Editing a minibinder against a PPC domain-containing protein

A leucine on one of the target's helices marks this site, a greasy side chain with aspartates and glutamates all around it. The target is a PPC domain-containing protein from an Actinomycetes bacterium, and the sequence shown may be just one domain of it. All structures and outcomes here are computational predictions, and none comes from an assay.

Target sequence: MRTYPSDDGRAAFVSLERDEDLMDGLNLAVAELGFRAATLQVIGGLEEAALGYLDPSTQEYVRTTTGHVEIASGLGNVSVRDGEPFIHLHLVVSGIDGSARGGHAMDGCRAFVVEAYLRELTGPPPVRLPVEGMALKVWPGTPPTAS

Starting binder, 72 residues: GDDDDDDDSDERRRKRRARFEKLARKVFKKHGLEKEFDKALRAARNGEGESLIARVFKILARYRRELRRQRQ

The predicted pose of the binder on its target:
Amino acid sequence: MRTYPSDDGRAAFVSLERDEDLMDGLNLAVAELGFRAATLQVIGGLEEAALGYLDPSTQEYVRTTTGHVEIASGLGNVSVRDGEPFIHLHLVVSGIDGSARGGHAMDGCRAFVVEAYLRELTGPPPVRLPVEGMALKVWPGTPPTAS
Amino acid sequence: GDDDDDDDSDERRRKRRARFEKLARKVFKKHGLEKEFDKALRAARNGEGESLIARVFKILARYRRELRRQRQ
């Protein structure tokens, strides 16, 4: 994993080496850059993809895996959860036949070529908090809660 | 929590840990934190307290805060 920060340090390109885990690589890049709030964009290819679907009946992720795919779209953000930076990333991936599928990026997305862009948002970061009836920690609506 | 290996096979979990170890070592070496990494790895392998992943991110967060203070 390598970062290519802008002169002002508020944005960076990130590349992953082949075989590196996408989420581990992006998390280490965010930690190295010191971002606590950012936009995230990802393109490239994966040797393996692991995608999640949050089942609303169980409040648990259903995991699916693929072999080699293109990353047709990768969109996400960095925010704060439990006092630490947290990456939320969704992918649309395509197979050799051009069929697309997508979901929540999980561990086990193994890089073939990964090119990412991170842009820091200045000011107080969004904070993910528990909400009644949800297993996920989300950005609060109104009123906002501190820490 | 957010670690998706809770439902994983032992082999998938071991492969992920091995990939993370290699990746994190390269990042720590780049920043002159190799001794901190080796200490974190030994502590994680001893099976008490936090995982290697948690230890790595705590060390990087502290290091990054230190660098930001030095720029002031």
């Amino acid at each position: 994993m390598r970062t290519y920060p802008s002169d002002d340090g508020r944005a960076a390109f990130v590349s992953l080496e082949r075989d590196e885990d996408l989420m581990d690589g992006l998390n280490l890049a965010v930690a190295e850059l010191g971002f606590r709030a950012a936009t995230l964009q990802v393109i490239g290819g994966l040797e393996e993809a692991a995608l999640g679907y949050l089942d609303p009946s169980t409040q648990e992720y259903v995991r699916t895996t693929t072999g080699h795919v293109e990353i047709a779209s990768g969109l996400g953000n960095v925010s704060v959860r439990d006092g630490e930076p947290f990456i939320h990333l969704h992918l649309v991936v395509s197979g050799i036949d051009g069929s697309a599928r997508g979901g929540h990026a999980m561990d086990g997305c193994r890089a073939f070529v990964v090119e990412a862009y991170l842009r820091e948002l200045t000011g107080p970061p969004p904070v993910r908090l528990p909400v009644e009836g949800m297993a996920l920690k989300v950005w609060p609506g109104t009123p906002p809660t501190a820490s | 929590g957010d670690d998706d290996d809770d439902d994983d096979s032992d082999e998938r979990r071991r492969k992920r840990r091995a990939r993370f170890e290699k990746l994190a070592r390269k990042v720590f070496k780049k920043h002159g934190l190799e001794k901190e990494f080796d200490k974190a790895l030994r502590a994680a392998r001893n099976g008490e307290g936090e995982s290697l992943i948690a230890r790595v991110f705590k060390i990087l967060a502290r290091y990054r805060r230190e660098l930001r203070r030095q720029r002031q």

The binder meets the target through its first and third helices. Every edit is made in the binder, and each variant is built from and compared with the incumbent, the best design so far.

1. The first variant combines L23K and A61I. Binder Leu23 lies against target Met1, Glu20, Asp24 and Leu28, while binder Ala61 grazes target Glu84. Computed binding goes down sharply, and the starting design remains the incumbent. No reliable bound arrangement emerges. A charge may be costly beside target Leu28, or isoleucine may crowd position 61, but the two effects cannot be separated.

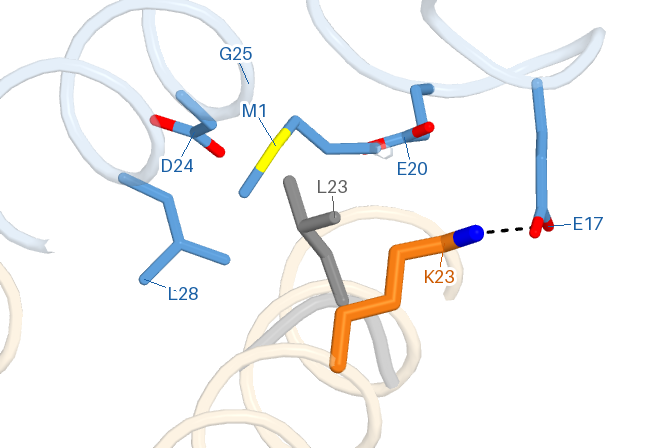
L23K near target Met1, Glu20, Asp24 and Leu28, with the old side chain gray, the new one orange and target residues blue. In every panel, a dashed line is a polar contact in that particular model; only those that persist from model to model count as bonds in the text.

2. D6A removes a charge from the binder's acidic N-terminal stretch, where Asp6 has no lasting contact with the target. Predicted binding is reduced, and the edit is dropped. Ala6 touches target Tyr61, but the binder shifts, breaking the salt bridges from its Arg16 to target Asp24 and from its Arg19 to target Asp19. The new contacts apparently do not repay those losses.

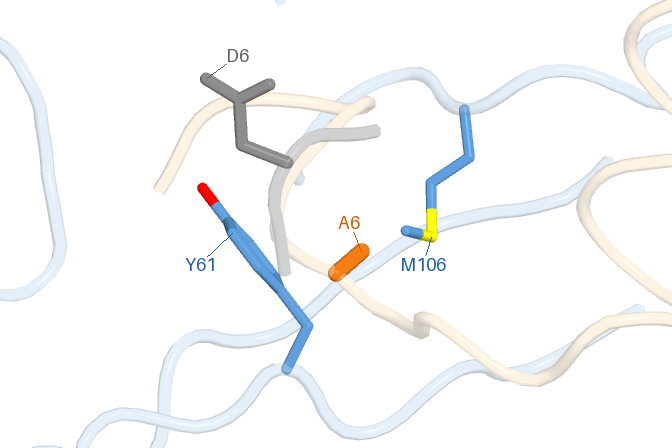
D6A near target Tyr61 and Met106, with the old binder laid onto the new pose.

3. K30F and R64E both replace positive residues facing target Glu32. Binder Lys30 forms a salt bridge with it, while binder Arg64 hydrogen-bonds to its backbone and rests on target Leu33 and Gly34. Computed binding goes down steeply, and neither edit is kept. The binder cannot be placed with confidence. Removing an attraction to the glutamate while adding a like charge nearby is a plausible cause.

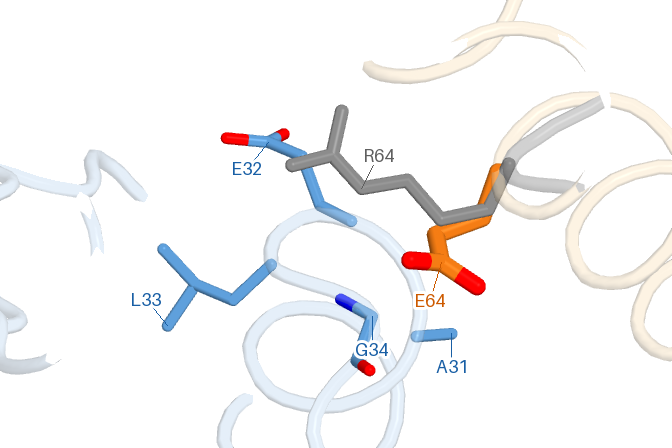
R64E near target Ala31, Glu32, Leu33 and Gly34, with the variant laid onto the earlier design's pose.

4. F57V shrinks a third-helix side chain that covers target Asn27, Leu28 and Ala31. Predicted binding is improved, and this variant becomes the incumbent. Val57 touches target Asn27, and the binder resettles: its Arg16 gains a salt bridge to target Asp21, its Lys58 reaches target Glu84 and its Leu60 meets target Glu32, although its Arg19 loses the bridge to target Asp19. The ring may have been holding the helices away from a better fit.

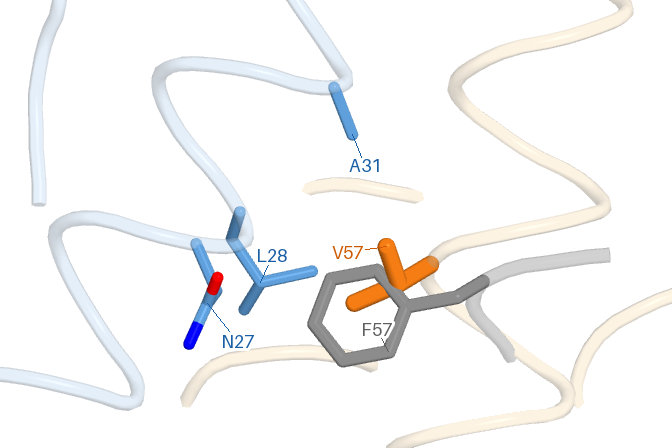
F57V beside target Asn27, Leu28 and Ala31.

5. V27G removes the side chain of binder Val27, which now only brushes target Met1 and Glu32. The result is a large reduction in predicted binding, so valine stays. The model finds no dependable pose. Such light contacts hardly explain this, but glycine both destabilizes helices and leaves a gap, and either could unsettle the interface.

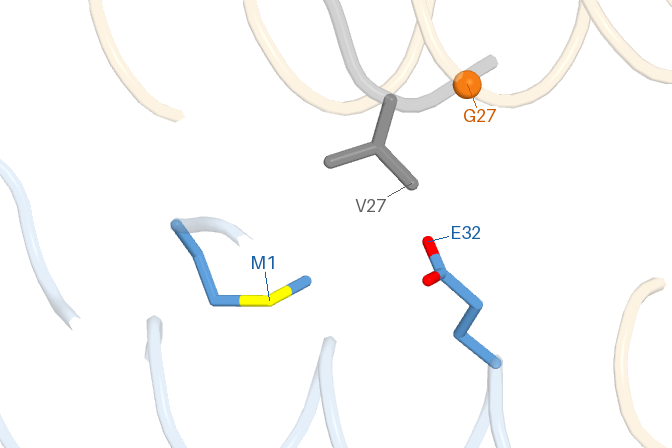
V27G near target Met1 and Glu32.

6. I53T is paired with R64E. Binder Ile53 skims target Asp24, and binder Arg64 lies on target Glu32 and hydrogen-bonds to its backbone. Computed binding goes down, leaving the incumbent in place. Thr53 remains marginal, while Glu64 touches target Glu32, Leu33 and Gly34 without the hydrogen bond. Binder Arg62 also loses its salt bridge to target Glu84. Repulsion between glutamates is a reasonable suspect, though I53T may contribute.

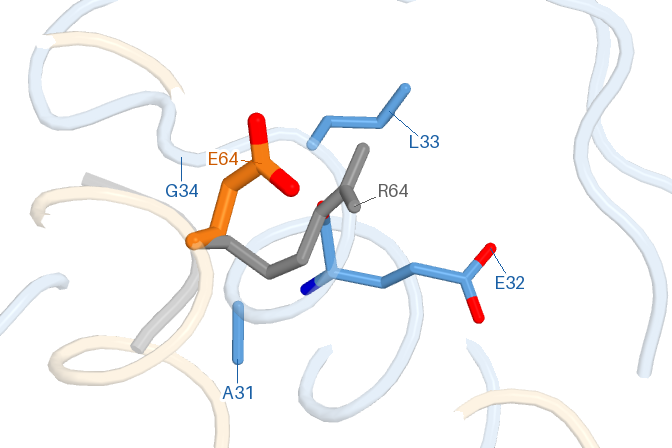
R64E beside target Ala31, Glu32, Leu33 and Gly34.

7. This variant carries R16L, V56I and R62L. Binder Arg16 forms salt bridges with target Asp21, Asp24 and Asp107, binder Val56 scarcely reaches target Leu28, and binder Arg62 pairs with target Glu84. Predicted binding is greatly reduced, and all three edits are discarded. No trustworthy complex is obtained. Leucine cannot balance a carboxylate's charge, so the lost arginines are the likeliest explanation, though no edit is isolated.

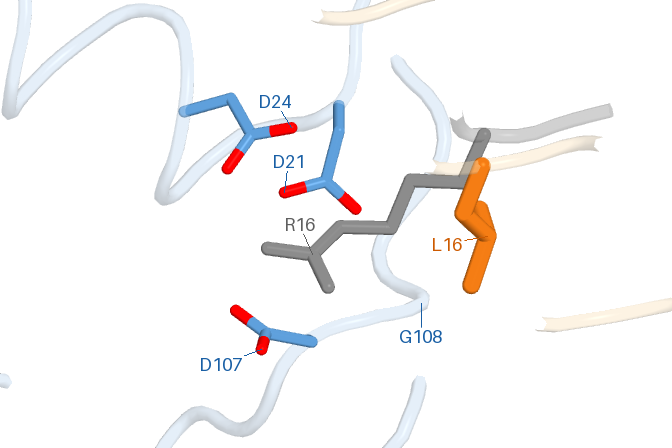
R16L near target Asp21, Asp24, Asp107 and Gly108.

8. R64Y, on its own, puts an aromatic ring where binder Arg64 contacts target Glu32 and its backbone. Computed binding goes down by a wide margin, and the incumbent stands. Tyr64 still touches that glutamate but makes no hydrogen bond. Binder Val57, Arg65 and Arg68 lose contact with target Asn27, Gly34 and Phe35, respectively. Losses spread along the helix suggest that a rigid ring fits poorly where a flexible arginine could bend aside.

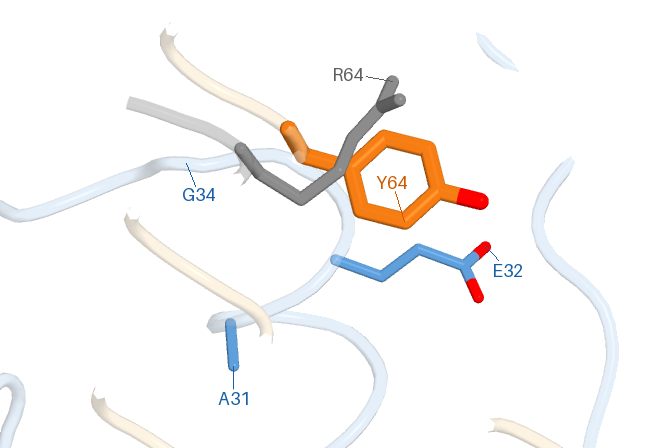
R64Y beside target Ala31, Glu32 and Gly34.

9. K26R, V57T and R64H come together. Binder Lys26 pairs with target Glu17, binder Val57 touches target Asn27, and binder Arg64 bonds to the backbone of target Glu32. With these edits predicted binding is reduced, and none is carried forward. Arg26 preserves the salt bridge, Thr57 moves to target Ala31, and His64 to target Gly34. Binder Ala61 comes off target Ala31. The third helix may sit less well with a polar residue at 57 or a ring at 64.

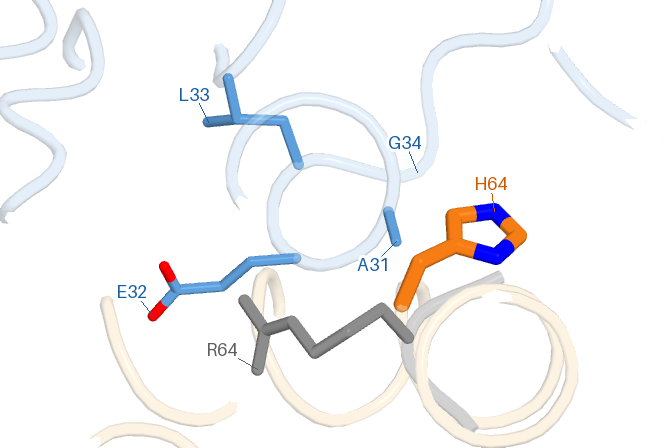
R64H beside target Ala31, Glu32, Leu33 and Gly34.

10. K30R, V57A and A61G alter the binder's salt bridge to target Glu32 and its packing on target Asn27 and Ala31, respectively. Computed binding goes down, so the incumbent is retained. The pose shifts, and Arg30 trades the salt bridge for a hydrogen bond to the backbone of target Met1, ending up beside the like charge of target Arg2. Ala57 and Gly61 only graze target Ala31. Poorer charge pairing and thinner packing could both matter.

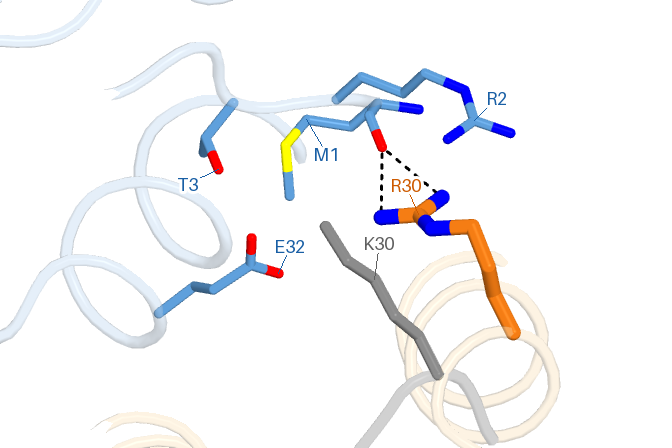
K30R among target Met1, Arg2, Thr3 and Glu32.

11. D3E and V27I each add one carbon. Binder Asp3 has no persistent target contact, and binder Val27 lightly touches target Met1 and Glu32. Computed binding goes up, and both edits enter the incumbent. Glu3 stays free, whereas Ile27 reaches target Leu28, although binder Lys26 loses its bridge to target Glu17. Better hydrophobic cover of the leucine is the natural reading, but D3E cannot be ruled out.

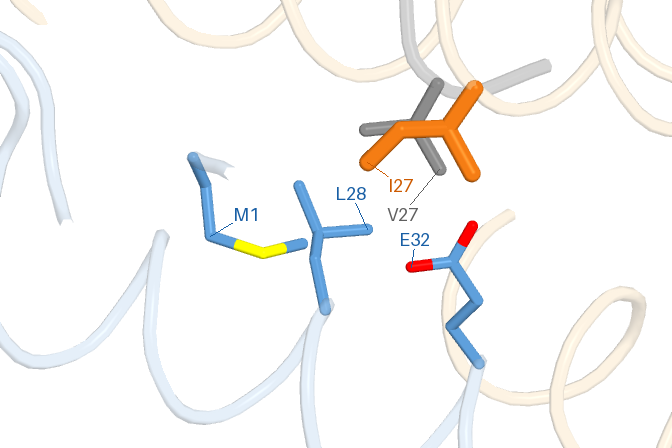
V27I beside target Met1, Leu28 and Glu32.

12. D6A and D7G neutralize neighboring binder aspartates, neither in steady contact with the target. Predicted binding is markedly reduced, and both aspartates stay. The replacements make no steady contact either, yet the pose moves and binder Arg62 parts from target Glu84. Contacts at the edited positions do not explain the result; the acidic stretch may support the start of the first helix.

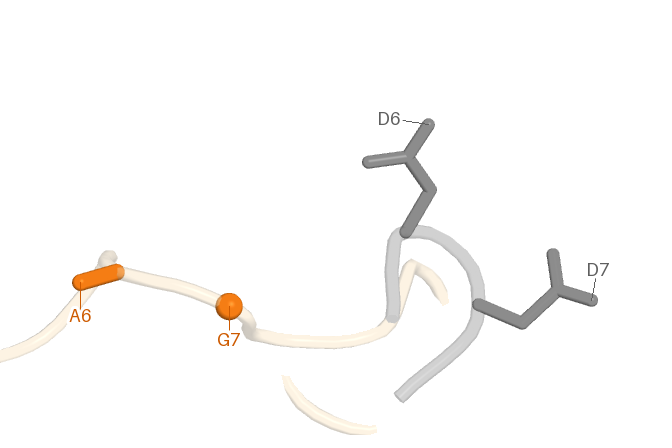
D6A and D7G, with the old binder laid onto the new pose and no target residue close enough to draw.

13. K30A, R62L and R64H replace the binder's salt-bridge partners for target Glu32 and Glu84, along with its hydrogen-bond donor to the backbone of target Glu32. Computed binding goes far down, and the variant is set aside. Its placement on the target is uncertain. Stripping this much positive charge from an acidic site probably hurts, but the blame cannot be divided.

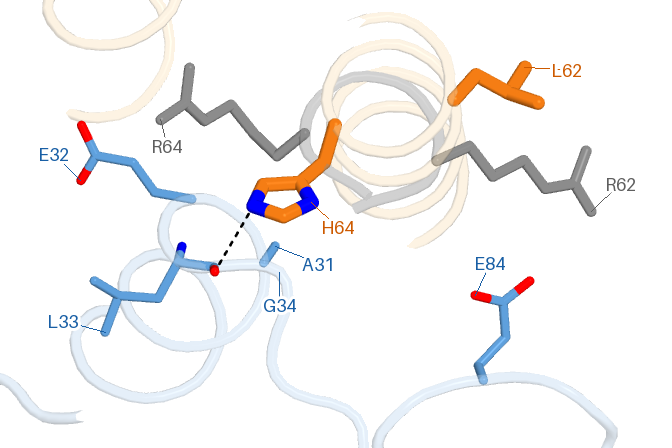
R64H and R62L near target Ala31, Glu32, Leu33, Gly34 and Glu84.

14. R12Y accompanies R16L. Binder Arg12 just reaches target Glu48, while binder Arg16 bridges target Asp21, Asp24 and Asp107. Predicted binding is strongly reduced, and the incumbent keeps both arginines. Tyr12 brushes target Glu48, Arg63 and Gly108, and Leu16 finds no stable partner. As in variant 7, the evidence points toward the loss of Arg16 from the aspartate cluster, without isolating it.

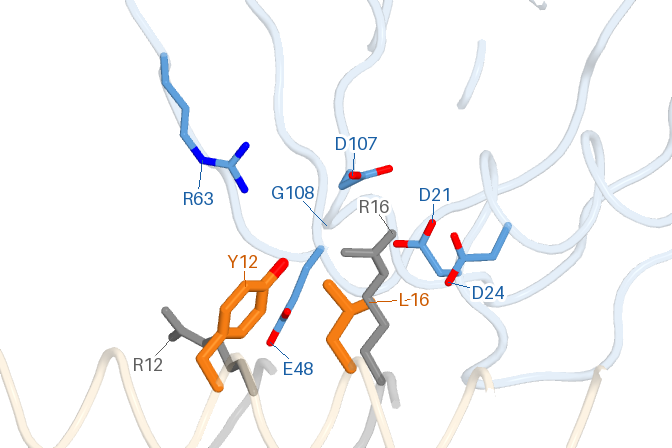
R16L and R12Y near target Asp21, Asp24, Glu48, Arg63, Asp107 and Gly108.

15. I27V restores valine where binder Ile27 rests on target Leu28, and R64A trims the arginine bonded to the backbone of target Glu32. Predicted binding is essentially unchanged, so neither edit is adopted. Val27 returns to grazing target Met1 and Glu32, binder Lys26 regains target Glu17, and Ala64 still packs against target Glu32. The backbone hydrogen bond looks dispensable, though opposing effects of the two edits could be cancelling.

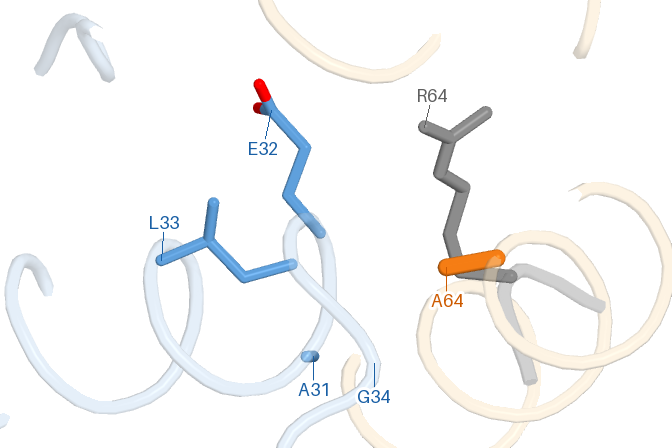
R64A beside target Ala31, Glu32, Leu33 and Gly34.

16. D8E, F20L and R64A are made together. Binder Asp8 has no steady target partner, binder Phe20 lies on target Asp24 and Leu28, and binder Arg64 again holds the backbone of target Glu32. Predicted binding is improved, making this the incumbent. Glu8 remains free, Leu20 keeps target Asp24, and Ala64 keeps target Glu32. Binder Ile53 now packs on target Asp24 and Leu28, and binder Lys26 pairs with target Glu17. Smaller side chains may let the helices settle more snugly, though the credit belongs to the combination.

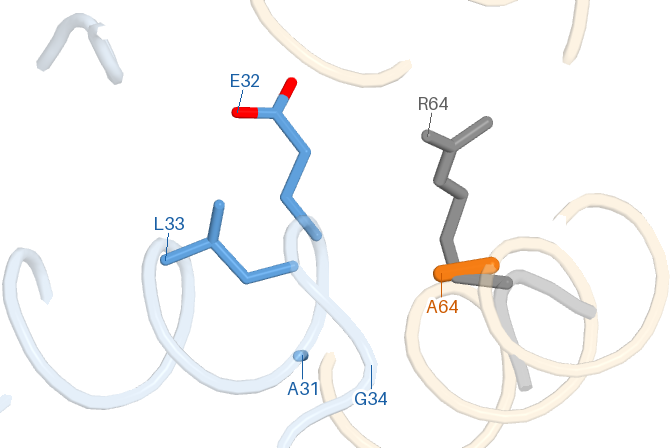
R64A next to target Ala31, Glu32, Leu33 and Gly34.

17. D5S and K15E change binder residues that make no consistent contact with the target. Computed binding stays about level, and the incumbent is kept. Ser5 and Glu15 make none either, which suggests that these positions have some freedom.

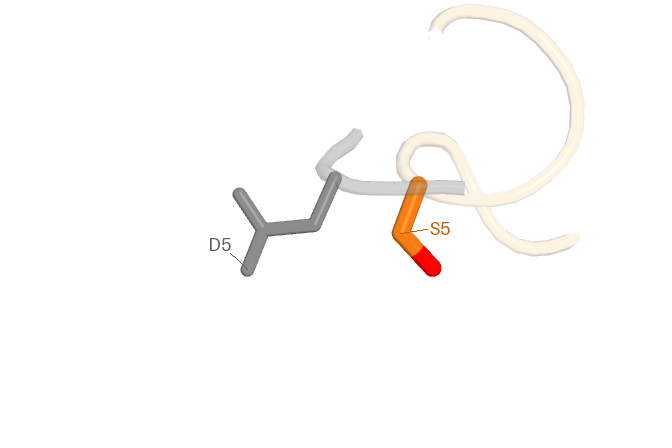
D5S, with no target residue near enough to draw.

18. D5S returns with I53R. Binder Asp5 is away from the target, while binder Ile53 lies against target Asp24 and Leu28. Predicted binding is nearly unchanged, and the edits are not retained. Ser5 stays free. Arg53 touches target Asn27 and forms salt bridges with target Asp24 and Asp107, but both it and binder Val57 lose contact with target Leu28. The electrostatic gain may be offset by the lost hydrophobic packing.

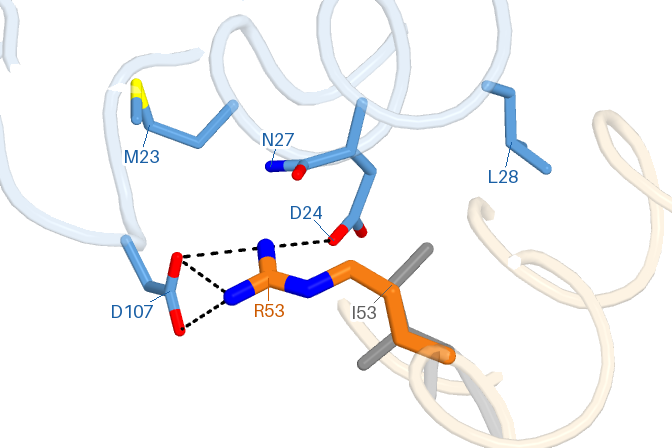
I53R among target Met23, Asp24, Asn27, Leu28 and Asp107.

The best design overall is variant 16, which carries D3E, D8E, F20L, V27I, F57V and R64A. Its predicted binding is greatly improved over the start, and its interface is modelled with confidence.

Final binder: GDEDDDDESDERRRKRRARLEKLARKIFKKHGLEKEFDKALRAARNGEGESLIARVVKILARYARELRRQRQ

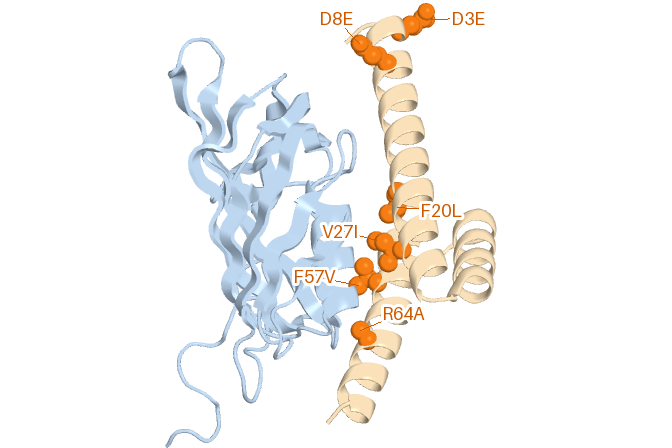
The whole final complex, with the target pale blue, the binder pale orange and the side chains that differ from the start as orange spheres.

What the predictions favor against this target is a compact aliphatic center with positive charges around it. Binder Leu23, Ile27, Ile53, Val57 and Leu60 surround target Leu28, with binder Leu20 alongside on target Asp24. Valine outperforms phenylalanine at binder position 57, the only gain traced to a single edit. Alanine suits binder positions 61 and 64, where the third helix passes target Ala31 and Glu32.

Around that center, the favored design keeps binder Arg16 against target Asp21, Asp24 and Asp107, binder Lys26 against target Glu17, binder Lys30 and His31 against target Glu32, and binder Arg68 against target Glu120. Every variant replacing binder Arg16, Lys30 or Arg62 fares worse, though always with other edits present. Extra salt bridges at position 53 bring no net predicted gain.

The predictions argue most directly against glycine at binder position 27, tyrosine at 64 and alanine at 6, even though Asp6 has no steady target contact. From combined edits, they also suggest avoiding lysine at 23, glutamate or histidine at 64, and the loss of the positive charges that face this acidic surface.